# Stepwise edits to a minibinder against MraZ

The target was MraZ, a bacterial transcriptional regulator. The site was a largely helical, acidic surface toward its C-terminus, with exposed hydrophobic residues and adjoining strands and loops.

Target sequence: MFLGEYQHSVDGKGRVVMPAKFRDRLENGLVVTKGQERCLYVFPLDRWEEEVAKVNRLPRTNRQNRNYARSFFGAASDQQIDKQGRVQIPQALRTYGDLEKDVVVVGVADRVEIWNAAAWVALSDEADQFYADIQEALSEEGI

Starting binder, 87 residues in three helices: QSPKIAKFLEKAEEAYQRMRRRYFAPRFKAYYRRRRRRHHGGGDDDDDGGFNPYAAYKEFLKNNPRLKRAFRREFKRVLKKILKAIQ

The predicted pose of the binder on its target:
């Protein structure tokens, strides 16, 4: 189980520190690949096979599913955590995720995600404004 | 109808998040780089505070009221389209 967000950096060799709390689940190896939202997904090996099965079950008639599967498998890179707790991120994946110096490493239950720090923060929820706009729209329609 | 309202809220949240990524993320990335560069001052200042990306985002929104108004205007338009599509 991976939980929480952690602010980290990409070093000069393209390595990202995994939070200490995540390392036991990743110690036997991991796979880094493209995520759906211009982020990177990191799977422990035991979860990788399950995730492969999920992606393979997506309907092939859907162009979005075919594109996702192509990106998911074609970009996948098996990696190891080094002695410093770092994971090498291939340049192609760093480019896909727009990874710059500052990143956020996020636990999303059964996987880890790596995001450009600014992109992640721009996802910040402004719930009060969202609900105010929703209520205004519903009120204007007489609902 | 409760089912119509539930569907509307689901679609509205999806659109809201998609629009935040389109409107704010690219512009905040540029702001973030400049703000981060100013914070990195060669070690002259005390480092007790560190750089806070969430505070930088709030500052970005405060400094870009026209962008925030443009986002809200477009979001209201999108909400009306979702309501019509659910009818």
């Amino acid at each position: 189980m991976f939980l929480g967000e952690y602010q980290h950096s990409v070093d000069g060799k393209g390595r990202v520190v995994m939070p200490a709390k995540f390392r036991d689940r990743l110690e036997n190896g991991l796979v880094v690949t493209k995520g759906q939202e211009r982020c990177l997904y990191v799977f422990p090996l035991d979860r990788w096979e399950e995730e492969v099965a999920k992606v393979n079950r997506l309907p092939r008639t859907n162009r979005q599913n075919r594109n996702y599967a192509r990106s998911f498998f074609g970009a996948a890179s098996d990696q190891q955590i080094d002695k410093q707790g770092r994971v090498q991120i291939p340049q192609a994946l760093r480019t896909y995720g727009d990874l710059e110096k500052d990143v956020v490493v996020v636990g999303v239950a059964d996987r880890v995600e790596i995001w450009n720090a600014a992109a992640w923060v721009a996802l910040s929820d402004e719930a009060d404004q969202f609900y105010a706009d929703i209520q205004e729209a519903l009120s204007e329609e007489g609902i | 109808q409760s089912p119509k309202i539930a569907k509307f809220l689901e679609k509205a949240e999806e659109a809201y998040q998609r629009m935040r990524r389109r409107y704010f993320a690219p512009r905040f990335k540029a702001y973030y780089r400049r703000r981060r560069r100013r914070h990195h001052g060669g070690g002259d200042d005390d480092d007790d505070g560190g750089f806070n990306p969430y505070a930088a985002y709030k500052e970005f929104l405060k400094n870009n009221p026209r962008l925030k108004r443009a986002f809200r205007r477009e979001f209201k338009r999108v909400l009306k389209k979702i309501l019509k599509a659910i009818q």

All structures and binding effects described here were computed rather than measured and, however plausible, remain predictions. Each step edited the baseline, meaning the best binder design up to that point.

## 1. Position 9

By the model's reckoning, methionine in place of Leu9 gave about as good a binder as the baseline. In helix 1, leucine had grazed target Ile134, whereas methionine packed against target Phe130, Tyr131 and Ile134. The added contact brought no evident benefit, and leucine stayed.

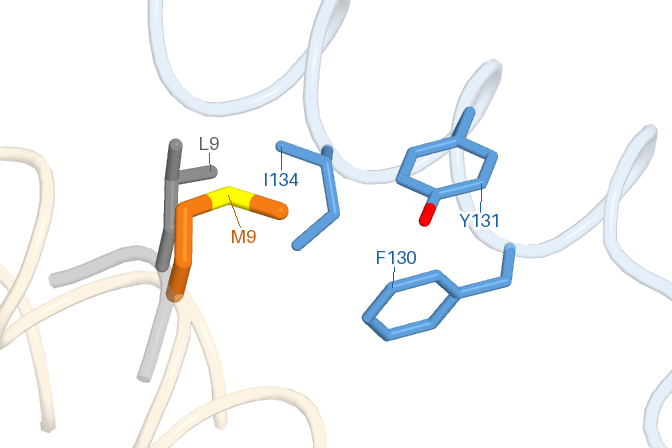
Methionine (orange) in place of Leu9 (gray), with target Phe130, Tyr131 and Ile134 (blue). Each close-up shows one of several predicted models, with close polar atoms joined by dashes; some don't hold up in repeat predictions, and the text doesn't count them.

## 2. Positions 24, 54 and 56

With leucine in place of Phe24, arginine in place of Tyr54 and valine in place of Ala56, binding was expected to increase. In helix 2, tyrosine had hydrogen-bonded to target Glu5 and Trp120; arginine formed salt bridges with target Glu5 and Asp125 and a hydrogen bond to Ser124. The other new residues made no lasting contact, suggesting a benefit from charge pairing, though no edit was isolated. All three were kept.

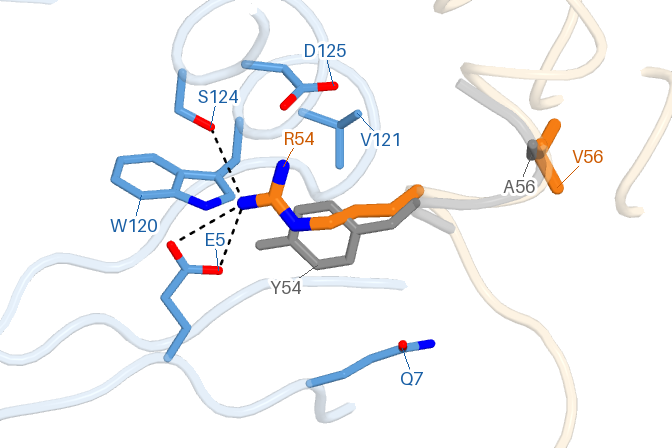
Arginine and valine in place of Tyr54 and Ala56, with target Glu5, Trp120, Ser124 and Asp125.

## 3. Positions 21, 32 and 80

If glutamine was put in place of Arg21, leucine in place of Tyr32 and arginine in place of Lys80, predicted binding was far poorer. The original residues had made polar contacts with target Glu37, Asp102 and Glu140, respectively. The variant could not be placed reliably, leaving the cause unresolved, and was dropped.

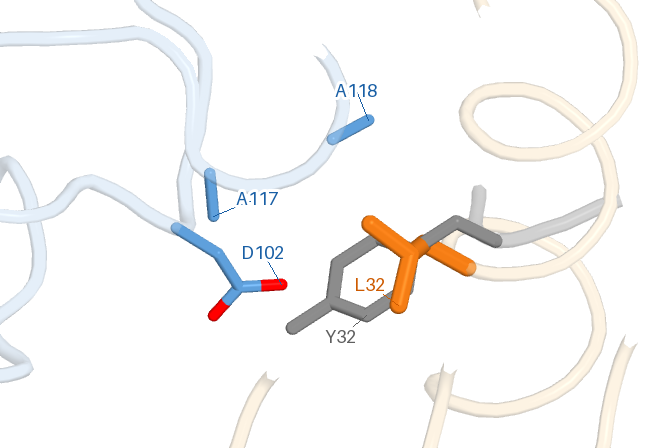
Leucine in place of Tyr32, with target Asp102, Ala117 and Ala118.

## 4. Position 17

The variant with arginine in place of Gln17 was predicted to bind more avidly and became the baseline. In helix 1, glutamine had only brushed target Leu123. Arginine hydrogen-bonded to that residue's backbone and formed a salt bridge with target Glu37, the probable source of the gain.

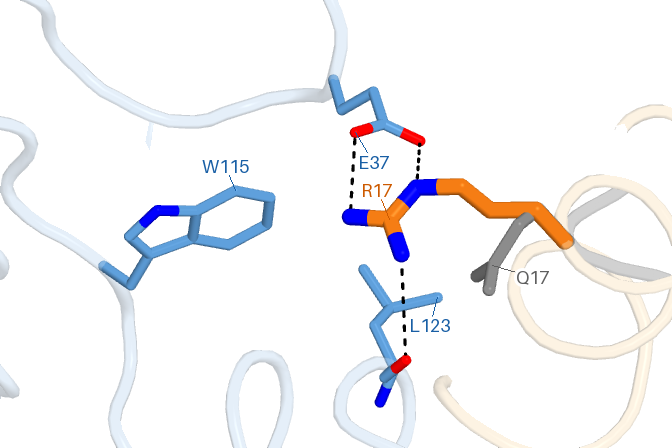
Arginine in place of Gln17, with target Glu37, Trp115 and Leu123.

## 5. Position 57

Aspartate in place of Tyr57 gave a far weaker binder in the model and was rejected. The helix 2 tyrosine had rested on target Val121 and Ala122. No dependable pose emerged for the variant, but a short, charged side chain would presumably cover that nonpolar patch poorly.

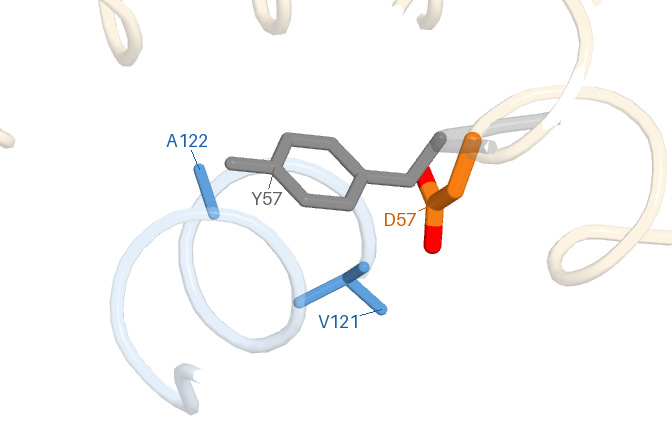
Aspartate in place of Tyr57, laid onto the earlier design's pose, with target Val121 and Ala122.

## 6. Position 33

Once leucine stood in place of Arg33, binding was expected to decrease. The helix 1 arginine had packed against target Glu100 and paired with its charge, whereas leucine scarcely reached it. The lost salt bridge probably mattered, and arginine stayed.

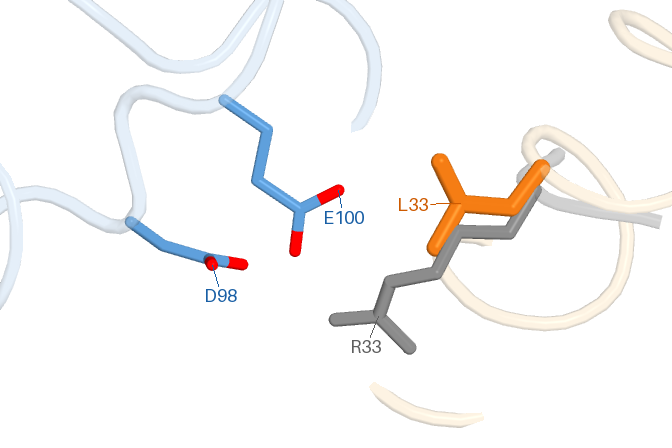
Leucine in place of Arg33, with target Asp98 and Glu100.

## 7. Position 16

With asparagine in place of Tyr16, predicted binding was better, and the edit was carried forward. Both side chains lay against target Phe130 from helix 1, while binder Arg17 lost its hydrogen bond to the target backbone. The contacts did not explain the gain.

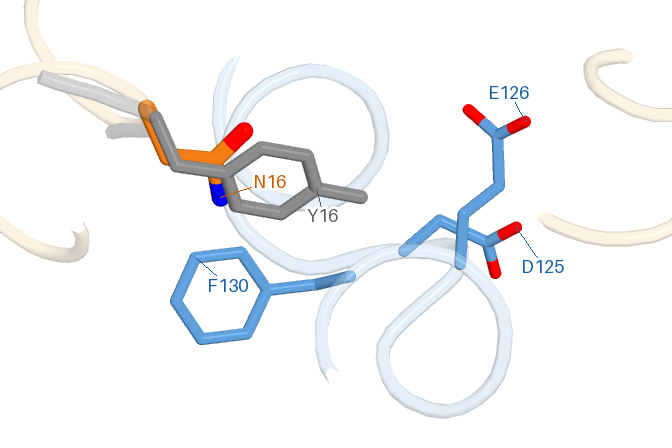
Asparagine in place of Tyr16, with target Asp125, Glu126 and Phe130.

## 8. Position 32

The variant with glutamate in place of Tyr32 was predicted to bind far less avidly and was discarded. The helix 1 tyrosine had covered target Asp102 and Ala118, hydrogen-bonding to the former. Glutamate lost these contacts and set a negative charge beside that aspartate, probably adding repulsion.

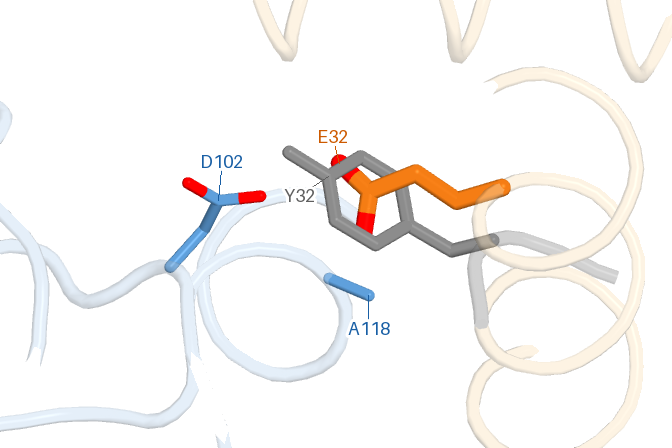
Glutamate in place of Tyr32, with target Asp102 and Ala118.

## 9. Positions 12, 24 and 36

By the model's reckoning, proline in place of Ala12, threonine in place of Leu24 and glutamine in place of Arg36 made a far weaker binder. Position 36 traded its salt bridge with target Asp102 for a hydrogen bond, and binder Ile5 and Phe8 lost their hydrophobic contacts. Proline may have distorted helix 1, but the effects were inseparable, and none of the edits was kept.

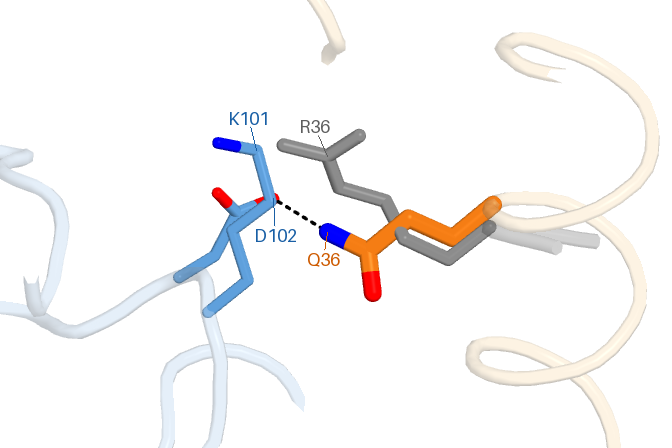
Glutamine in place of Arg36, with target Lys101 and Asp102.

## 10. Position 12

With aspartate in place of Ala12, binding was expected to fall sharply, so alanine stayed. Alanine had sat against target Phe130; aspartate met target Ile134 instead, and binder Asn16 also lost contact with the phenylalanine. A charge was probably costly in this hydrophobic patch.

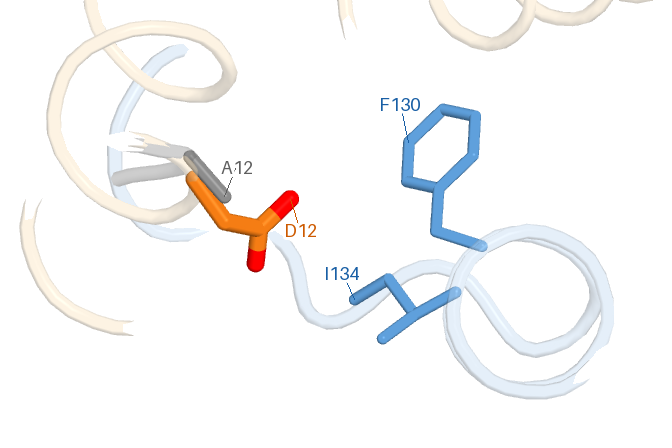
Aspartate in place of Ala12, with target Phe130 and Ile134.

## 11. Position 17

If proline was put in place of Arg17, predicted binding was poorer. Proline gave up the salt bridge to target Glu37, only skimmed target Leu123 and may also have strained the helix. Arginine was retained.

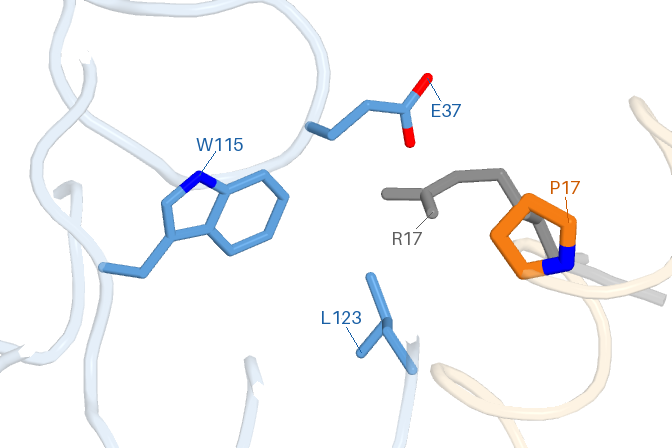
Proline in place of Arg17, with target Glu37, Trp115 and Leu123.

## 12. Positions 25, 29 and 61

The variant with arginine in place of Ala25, phenylalanine in place of Lys29 and valine in place of Leu61 was predicted to bind far less avidly. Phenylalanine met target Ala118 and Ala119 but lacked lysine's salt bridge to target Asp98; the other two positions remained peripheral. Binder Arg20 and Arg21 also lost contacts. No single edit could be blamed, and all were dropped.

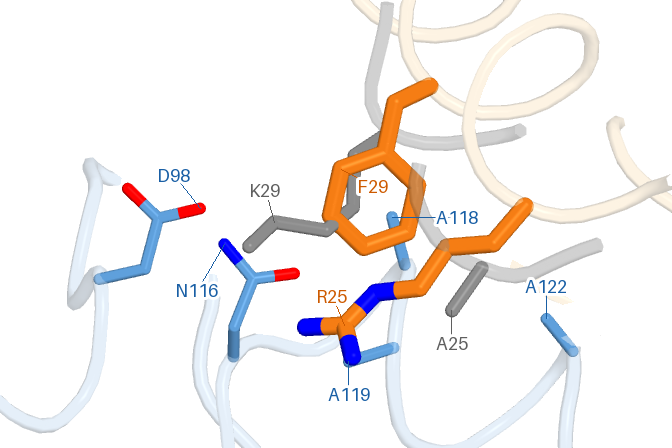
Phenylalanine and arginine in place of Lys29 and Ala25, with target Asp98, Ala118, Ala119 and Ala122.

## 13. Position 61

Phenylalanine in place of Leu61 gave a weaker binder in the model and was not kept. The helix 2 leucine had hardly touched target Glu126, whereas the ring pressed against it, perhaps shielding the carboxylate from water without offering a polar partner.

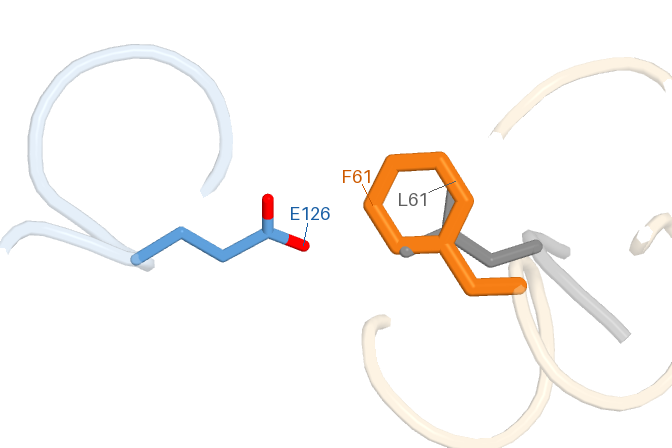
Phenylalanine in place of Leu61, with target Glu126.

## 14. Position 17

Once methionine stood in place of Arg17, binding was expected to decrease. Packing against target Leu123 replaced the salt bridge to target Glu37. Since methionine suits helices, the missing charge was the simplest explanation for both this and the proline result. Arginine stayed.

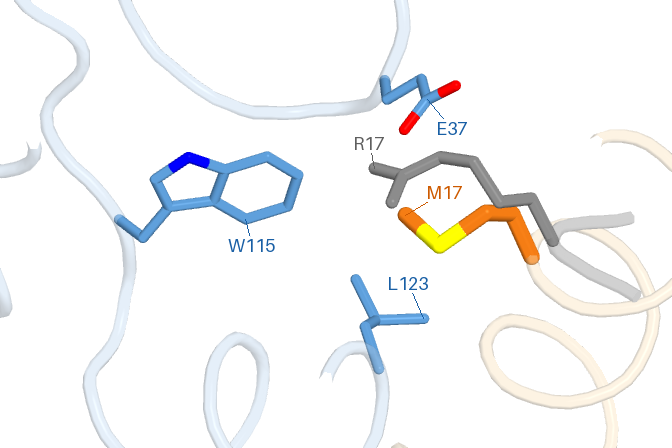
Methionine in place of Arg17, with target Glu37, Trp115 and Leu123.

## 15. Positions 32, 57 and 75

With arginine in place of Tyr32, histidine in place of Tyr57 and leucine in place of Phe75, predicted binding was far poorer. Arginine gained a salt bridge to target Asp102, but histidine lost contact with target Glu126, and leucine, in helix 3, with target Asp133. Replacing three large aromatic side chains may have loosened the fit. The set was rejected.

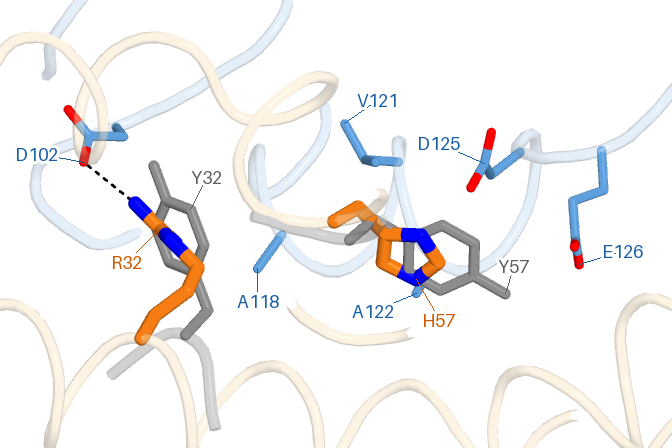
Histidine and arginine in place of Tyr57 and Tyr32, with target Asp102, Val121, Asp125 and Glu126.

## 16. Position 57

The variant with glutamine in place of Tyr57 was predicted to bind far less avidly and was discarded. Tyrosine had spanned target Val121, Ala122, Asp125 and Glu126, hydrogen-bonding to the last; glutamine engaged only the valine. Together with step 5, this suggested that the ring's broad coverage mattered.

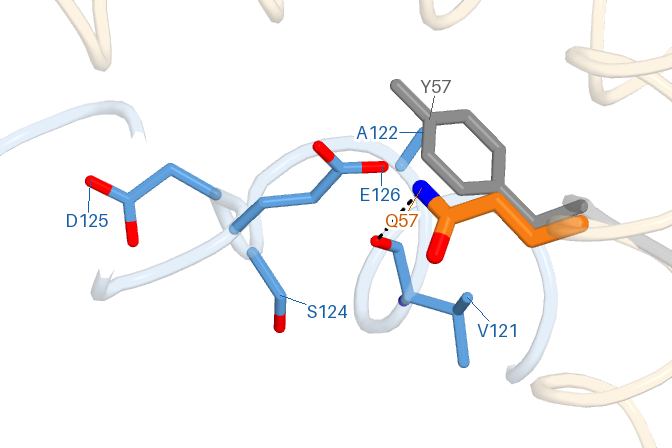
Glutamine in place of Tyr57, with target Val121, Ala122, Asp125 and Glu126.

## 17. Position 32

By the model's reckoning, phenylalanine in place of Tyr32 bound about as well as the baseline, which was retained. The hydrogen bond to target Asp102 disappeared, but packing against target Asp102 and Ala118 persisted. The ring therefore seemed more important than its hydroxyl.

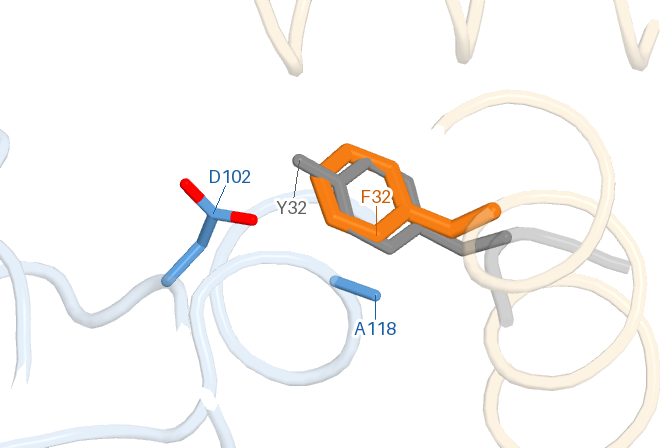
Phenylalanine in place of Tyr32, with target Asp102 and Ala118.

## 18. Position 20

With glutamate in place of Arg20, binding was expected to drop steeply. The helix 1 arginine had paired with target Glu126 and hydrogen-bonded to the backbone of target Ala122. Glutamate lost both interactions and lay near target Asp125, which probably repelled it. Arginine stayed.

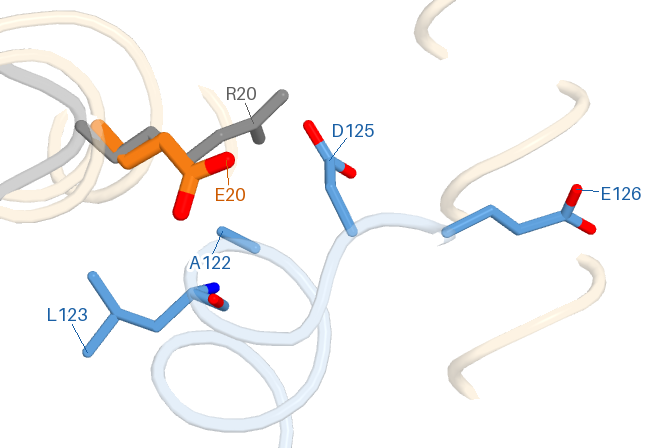
Glutamate in place of Arg20, with target Ala122, Leu123, Asp125 and Glu126.

## Final design and target preferences

The best design was that of step 7, carrying Asn16, Arg17, Leu24, Arg54 and Val56. It was predicted to bind far better than the starting binder.

Final sequence: QSPKIAKFLEKAEEANRRMRRRYLAPRFKAYYRRRRRRHHGGGDDDDDGGFNPRAVYKEFLKNNPRLKRAFRREFKRVLKKILKAIQ

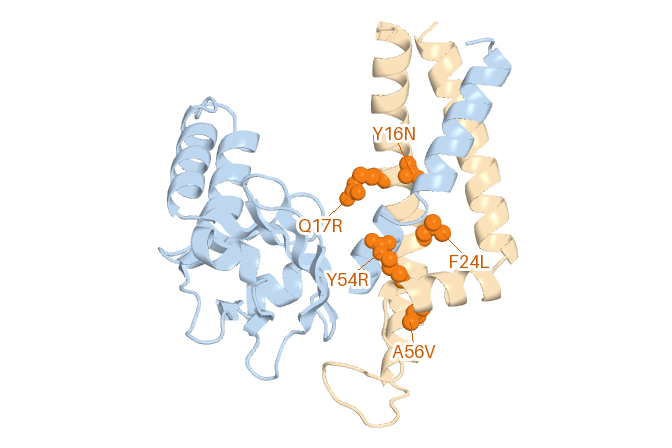
The final complex, with the target pale blue, the binder pale orange and side chains differing from the start as orange spheres.

The predictions favored positive side chains facing the target's acids: binder Arg17 at target Glu37, Arg20 at target Glu126 and Arg33 at target Glu100. Support for binder Arg21, Lys29, Arg36 and Arg54 came only from combined edits.

They also favored aromatic rings over the target's small nonpolar residues, with tyrosine at binder position 57 and tyrosine or phenylalanine at 32. Beside target Phe130, alanine was preferred to aspartate at binder position 12, and asparagine to tyrosine at 16. Binder Phe8, Phe75, Leu79 and Leu83 supplied further packing but were not tested individually.

The predictions disfavored acidic residues at binder positions 12, 20, 32 and 57, the loss of salt bridges, proline within helix 1 and a bulky ring at 61. Extra contact alone did not ensure better predicted binding.